Engineer: The target is a four helix bundle protein from Candidatus Falkowbacteria.

Target sequence: MREERQQVNKKFMEQKEEKGHEKMIVWKSIEELDEIVREIPRKIPNHKHKMIDQLESSNDSTAANFVEGYYSGSLGEYIKFLKYSRRSCAEVFVRGRRVFNYGYIDKELFDRFEDRCIKTGYLIDQTRKSLEEKQARER

Starting minibinder sequence: SRRRRRIIFNVYSLIFKALPKLRKIKKIGDEEEREREKRELIEELLEEAAKLGSEAKAEKKLKKFVAFILRS

In silico complex, binder last:
Amino acid sequence: MREERQQVNKKFMEQKEEKGHEKMIVWKSIEELDEIVREIPRKIPNHKHKMIDQLESSNDSTAANFVEGYYSGSLGEYIKFLKYSRRSCAEVFVRGRRVFNYGYIDKELFDRFEDRCIKTGYLIDQTRKSLEEKQARER
Amino acid sequence: SRRRRRIIFNVYSLIFKALPKLRKIKKIGDEEEREREKRELIEELLEEAAKLGSEAKAEKKLKKFVAFILRS
């Protein structure tokens, strides 16, 4: 009741601060997109190497650029990496749409993929915009 | 290949999960304790990364992050 309540309050505030960062929400969306993307290459004929590699590479770049920005150490670098991450996310959509247009994945899978691409792109953009507003306040 | 891509992605997942831990370590006032905690975090990362398998790009990125921890 006494010290336990204070420890619970401290842990709650630390968890709230960490869980309140938009970066955690964005990362979870990137993970969910990755889970959907992992289903797609299994349905592409193995000889379509470029189609597989381009889809997987753009998905990897979305995650990599987001993480690299997060620990970049400067606001300007963070914003730059978020722009790279957003561009990669747009490429994921283009590549997955091509796979669908070739008939390799059904509409159910493509709809889940499309929905997560749009949501992930939106979340990356909102994070970038928030940081750009912070940058403008700091000059 | 898909396996190499999996290793790279999972290494980035490990890095992202380590960042909150590093933030807490940086708040430790005692220098000796802080440096010990940094080394323990690095060891945990390397152990977990070893379970993922070997991939040159992933290893390069992990080494860059380890250097980042040490200079933090």

Analyst: All structures and outcomes here are computed predictions, so real binding may differ.

Engineer: Does R5P in the binder weaken the interaction with the target?

Analyst: No, the predicted interaction is essentially unaffected. R5, in helix 1, lies against target E56 and D60. Proline gives up those contacts, but binder I8 now meets D60, which may compensate. The starting design remains the incumbent, our best so far.

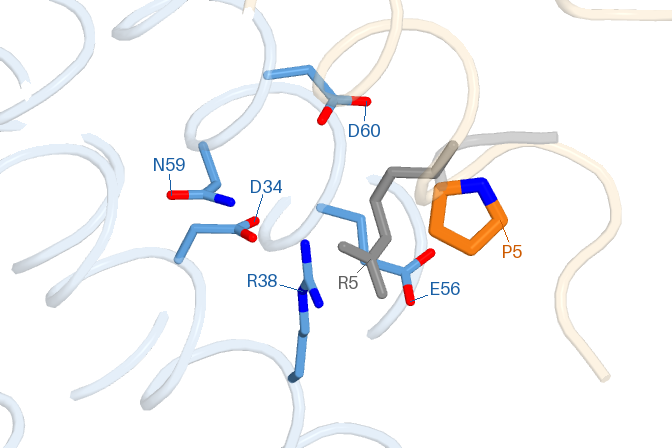
R5P near target E56 and D60, with the old side chain gray, the new one orange and target residues blue. The close-ups each come from a single predicted structure, whose polar contacts are dashed; a bond that most other predictions lack is treated as absent in the text.

Engineer: What's the likely effect of F9L?

Analyst: Likely a large loss in binding. F9, in helix 1, rests on target I30, D34 and A63, and with leucine the binder cannot be placed reliably. This patch probably needs the broad aromatic ring, so F9 stays.

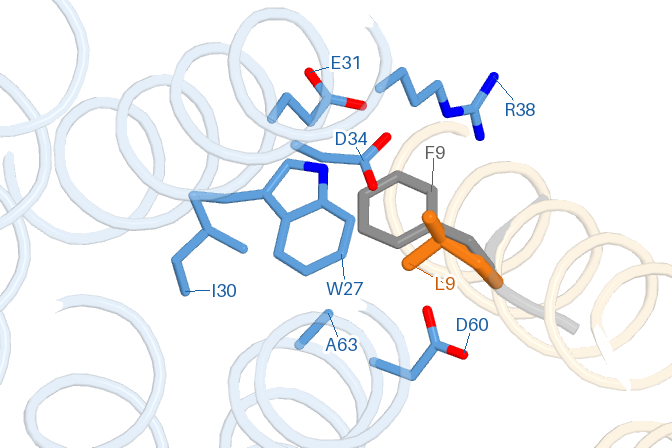
F9L beside target W27, I30, D34 and A63.

Engineer: Relative to the incumbent, would S1R be expected to raise or lower binding?

Analyst: Lower it, most likely. Serine at the binder's N-terminus only grazes target E56, and arginine finds no lasting partner. The contacts don't explain the loss. S1 is retained.

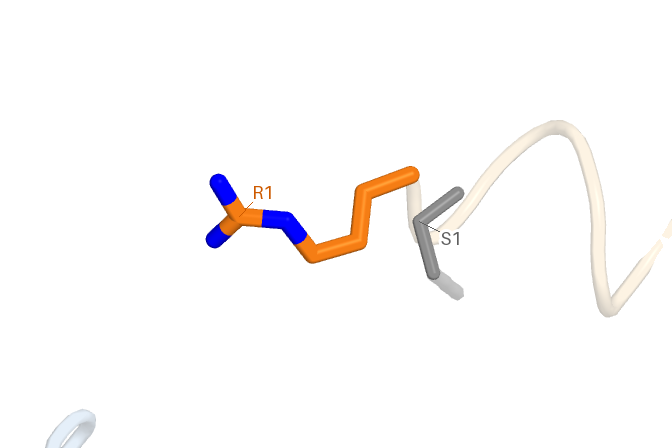
S1R, with no target residue close enough to be drawn.

Engineer: Does S13G/R23E weaken the interaction?

Analyst: No, it is predicted to tighten greatly. Both positions are in helix 1. S13 brushes target W27 and E31, while glycine brushes only W27. Binder R23 hardly reaches target E17, whereas glutamate lies against target Y70 and hydrogen bonds to it, as suits a carboxylate near a tyrosine hydroxyl. Binder F16 loses contact with target V67. The new bond may help, but neither substitution is tested alone. This mutant becomes the incumbent.

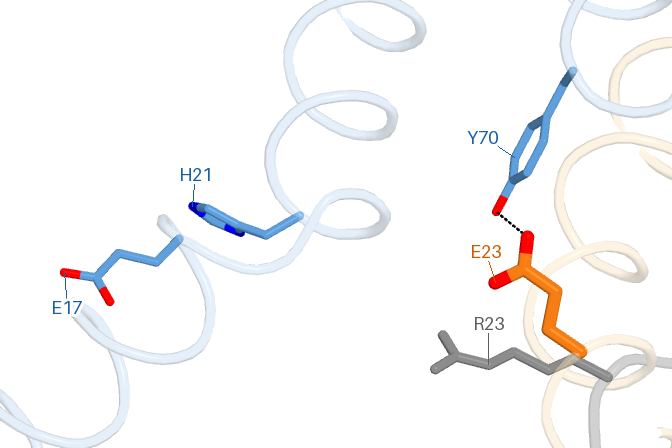
R23E with target E17, H21 and Y70.

Engineer: What's the likely effect of F68K?

Analyst: Likely a large drop in binding. Binder F68, in helix 3, sits against target Y71. Lysine still reaches that ring, but a flexible, charged chain is probably a poor substitute for a flat, nonpolar face. Binder I15 also loses target V67 and binder E23 loses target Y70, although binder F16 regains V67. The incumbent stands.

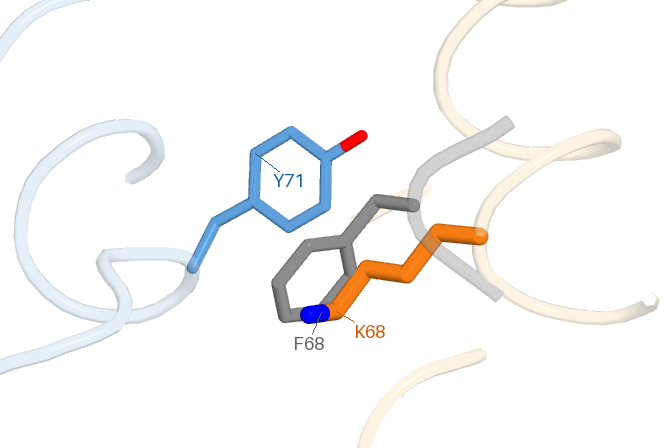
F68K next to target Y71.

Engineer: Would Y12T/E23F be expected to raise or lower binding?

Analyst: Lower it sharply, most likely. In the incumbent's helix 1, Y12 covers target A64, V67 and E68 and hydrogen bonds to E68, while binder E23 bonds to target Y70. The mutant has no dependable bound arrangement. Threonine has less reach, and phenylalanine lacks glutamate's bonding group, but the blame cannot be divided. Neither is kept.

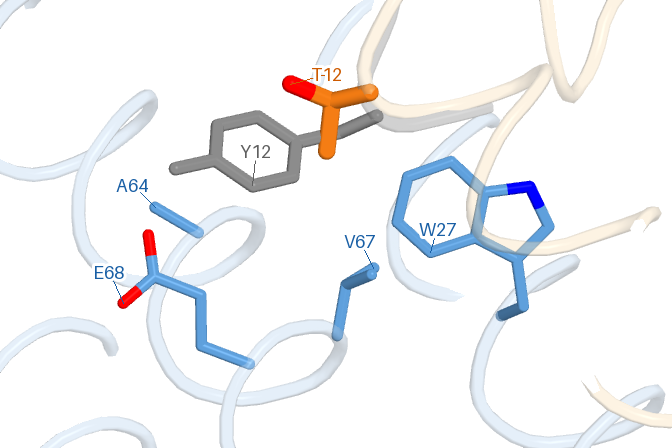
Y12T, laid onto the earlier design's pose, with target W27, A64, V67 and E68.

Engineer: Does F68H weaken the interaction?

Analyst: Yes, the modelled interaction is much weaker. Histidine keeps phenylalanine's contact with target Y71, but binder E23 loses its hydrogen bond and packing with target Y70. As with lysine, a more polar side chain seems to suit this spot less well. The binder keeps F68.

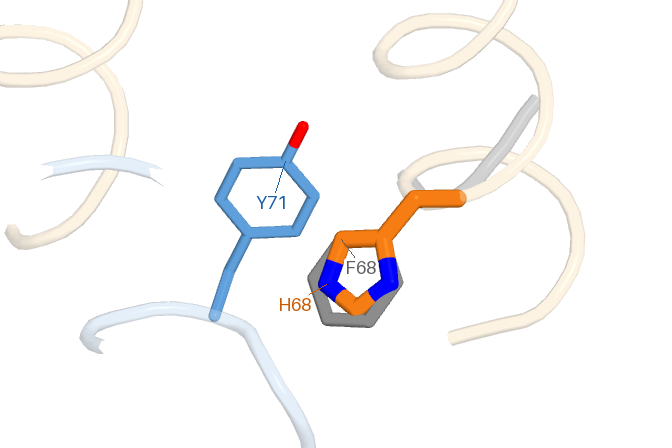
F68H next to target Y71.

Engineer: What's the likely effect of P20M?

Analyst: Likely a gain in binding. P20, in binder helix 1, only skims target Y70. Methionine settles against both M24 and Y70 of the target, so its long, nonpolar chain plausibly fills space that proline leaves open. Removing proline may also steady the helix. P20M joins the incumbent.

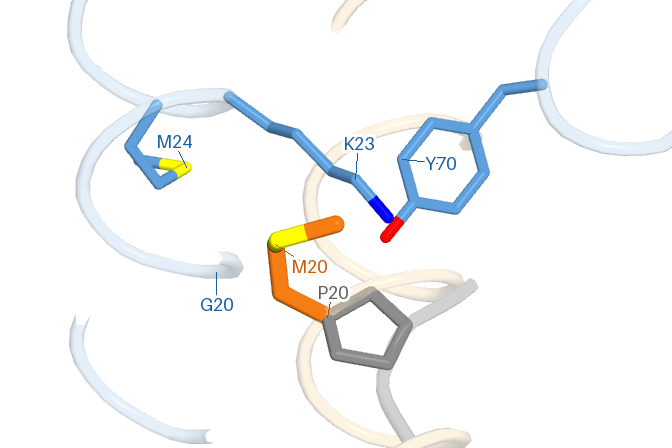
P20M among target G20, K23, M24 and Y70.

Engineer: Against that incumbent, would K61F be expected to raise or lower binding?

Analyst: Most likely lower it a great deal. K61, in binder helix 3, forms a salt bridge with target E68. Phenylalanine makes only glancing contact with target E68 and Y71, apparently giving up a charge pair for little packing. K61 stays.

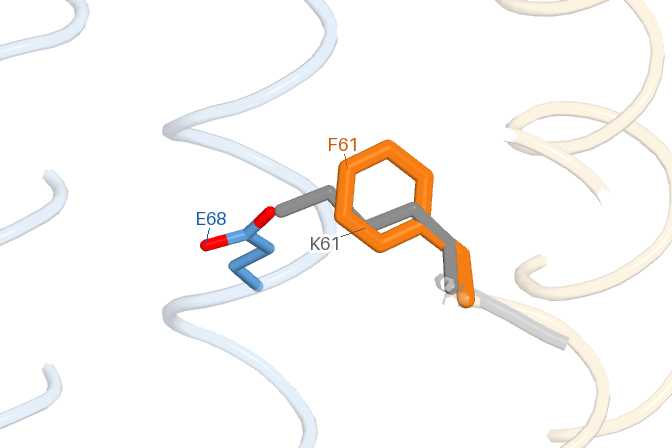
K61F beside target E68.

Engineer: Does R6N/Y12N weaken the interaction?

Analyst: Yes, severely, by prediction. R6, in binder helix 1, pairs with target D34 while lying against the like-charged target R38. N6 hydrogen bonds to R38 but loses the salt bridge. Binder N12 keeps target A64 and lets go of V67 and E68. Binder R2 also loses a salt bridge with target E56 and sits near positive target R42. Either substitution could be responsible, and both are dropped.

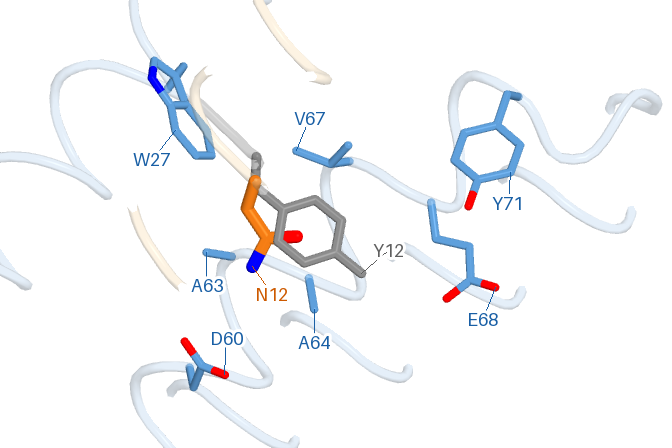
Y12N with target A64, V67 and E68.

Engineer: What's the likely effect of L19A?

Analyst: A predicted gain in binding. L19, in binder helix 1, touches target Y70 and Y71, while alanine touches only Y70. Reduced contact doesn't explain a gain. Perhaps a small, helix-favoring residue sits more easily beside those bulky rings. L19A is carried forward.

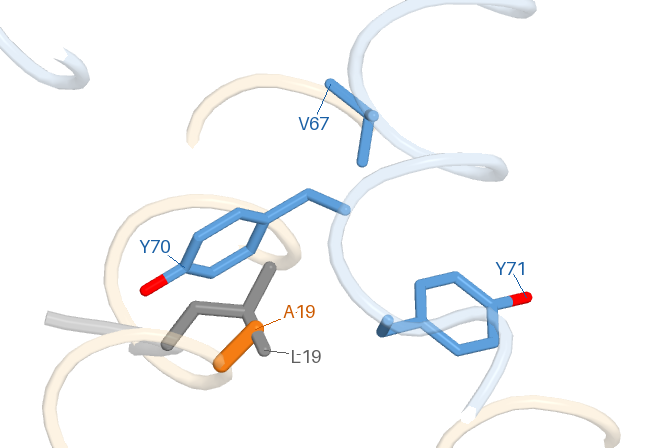
L19A near target V67, Y70 and Y71.

Engineer: Would Y12L be expected to raise or lower binding from there?

Analyst: Lower it, most likely. Leucine holds target A64 and V67 and adds A63, but loses tyrosine's packing and hydrogen bond with target E68. Binder K61 loses its bridge to that glutamate too, although binder E23 picks up its bond to target Y70 again. Nonpolar packing alone seems insufficient here, so Y12 stays.

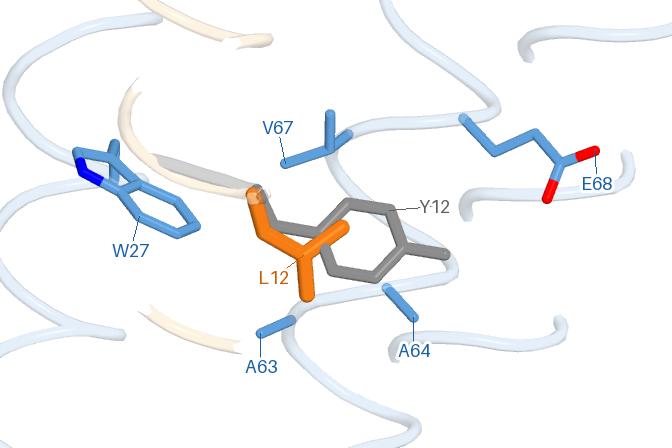
Y12L with target A63, A64, V67 and E68.

Engineer: Does Y12L/F68H weaken the interaction?

Analyst: Yes, it is expected to weaken. Leucine again trades target E68 for A63. Binder F68 lies on target Y71 and G73 in this incumbent; histidine keeps Y71 and hydrogen bonds to its backbone, but leaves G73. Binder K64 replaces K61 in bridging to target E68, and binder R6 loses its bridge to target D34. The new polar contacts apparently don't cover the losses, and the incumbent holds.

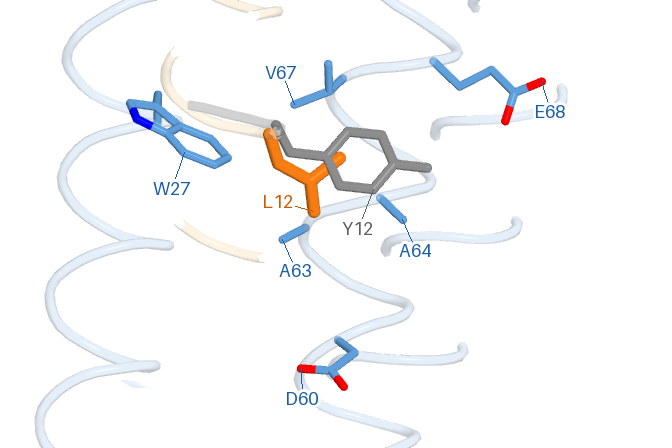
Y12L in the double mutant, with target W27, A63, A64, V67 and E68.

Engineer: What's the likely effect of reverting with M20P?

Analyst: Likely a loss in binding. Proline touches target Y70 but misses M24, supporting the idea that methionine's reach matters. Binder R2 and R6 lose their salt bridges, and Y12 its hydrogen bond. New contacts from binder Y12, A19 and K64 to target A63, Y71 and E68, respectively, don't appear to compensate. M20 is retained.

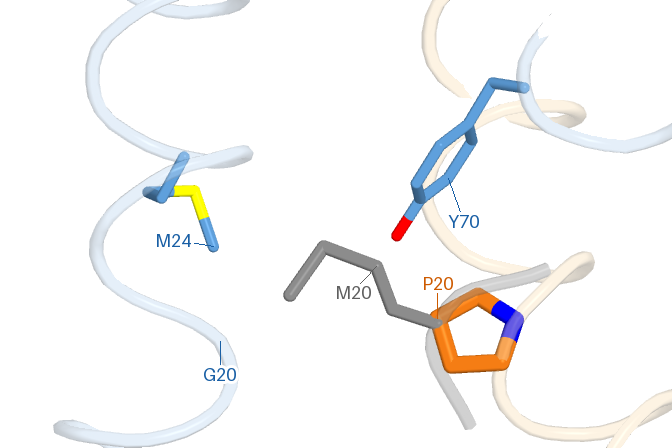
M20P near target G20, M24 and Y70.

Engineer: Would Y12L/K17M be expected to raise or lower binding relative to the incumbent?

Analyst: Probably lower it. In helix 1, K17M replaces a positive charge near target K28 with packing on target M24, which looks chemically favorable, and binder E23 bonds to target Y70. But leucine again loses tyrosine's hold on target E68. Since Y12L alone is also unfavorable, it is the likelier cause, and the effect of K17M by itself is unknown. Neither is adopted.

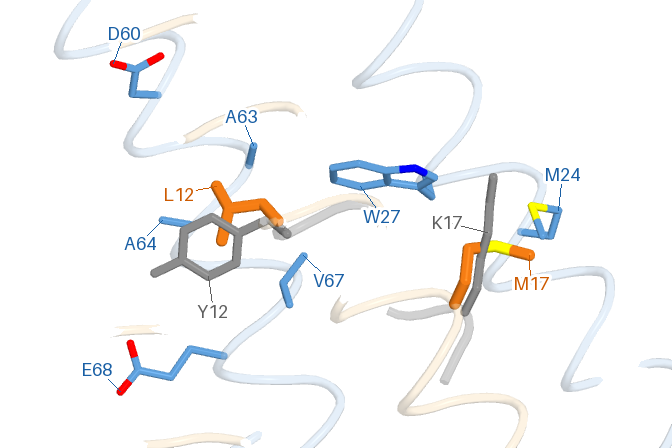
Y12L/K17M with target M24, W27, A64, V67 and E68.

Engineer: Does F68H alone weaken the present incumbent's interaction?

Analyst: Yes, the computed interaction weakens. Histidine lies on target Y71 and bonds to its backbone, but loses phenylalanine's contact with target G73, while binder R6 loses its bridge to target D34. Even with a hydrogen bond available, the site seems to prefer the nonpolar ring, which stays.

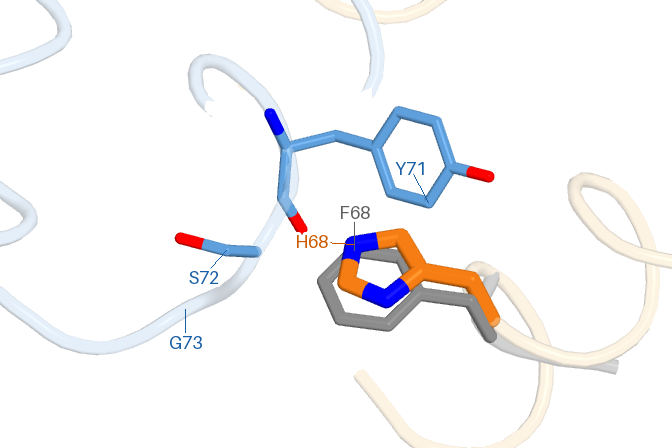
F68H beside target Y71, S72 and G73.

Engineer: What's the likely effect of E43A?

Analyst: Likely no real change. Position 43 is in binder helix 2, and neither glutamate nor alanine keeps in contact with the target, which fits a neutral result. The incumbent is unchanged.

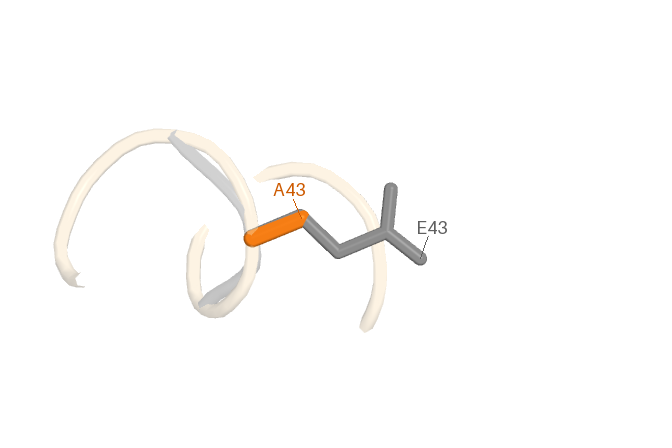
E43A, with the old binder laid onto the new pose and no target residue near enough to be drawn.

Engineer: Which design is best overall?

Analyst: The one carrying S13G/L19A/P20M/R23E, which is predicted to bind far better than the start, with a confidently modelled interface.

Final sequence: SRRRRRIIFNVYGLIFKAAMKLEKIKKIGDEEEREREKRELIEELLEEAAKLGSEAKAEKKLKKFVAFILRS

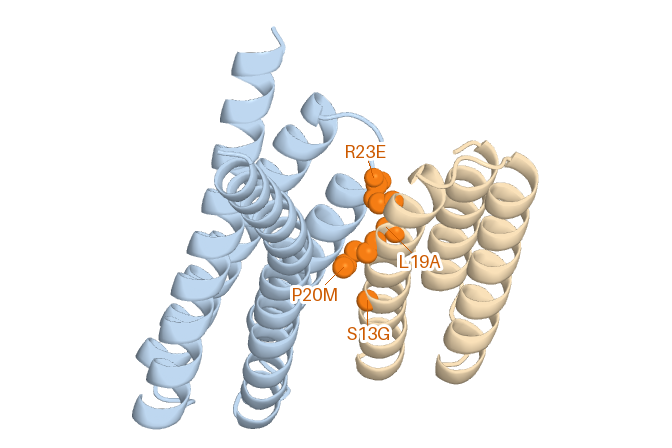
The whole final complex, with the target pale blue, the binder pale orange and side chains that differ from the start as orange spheres.

Engineer: What does this target want from a binder?

Analyst: The predictions favor an aromatic, largely nonpolar face on helix 1. Binder F9 covers the patch around target W27, I30 and A63, and binder Y12 combines packing on target A64 and V67 with a hydrogen bond to E68. Binder I15 and F16 extend that face toward target Y70 and Y71, though neither is varied. Methionine is favored at binder position 20, reaching target M24, with a small alanine at 19. Binder G13 and E23 are favored as a pair, but E23's bond to target Y70 is absent from the final model, so the reason is uncertain.

On helix 3, the predictions favor phenylalanine at 68, joining binder F65 against target Y71, and lysine at 61 to pair with target E68. Near the N-terminus, binder R2, R5 and R6 meet the acidic target residues D34, D53, E56 and D60, although R5 appears replaceable in the starting design. The changes to avoid in the binder, by these predictions, are smaller, nonaromatic side chains at 9 or 12, lysine or histidine at 68, phenylalanine at 61, proline at 20 and arginine at 1.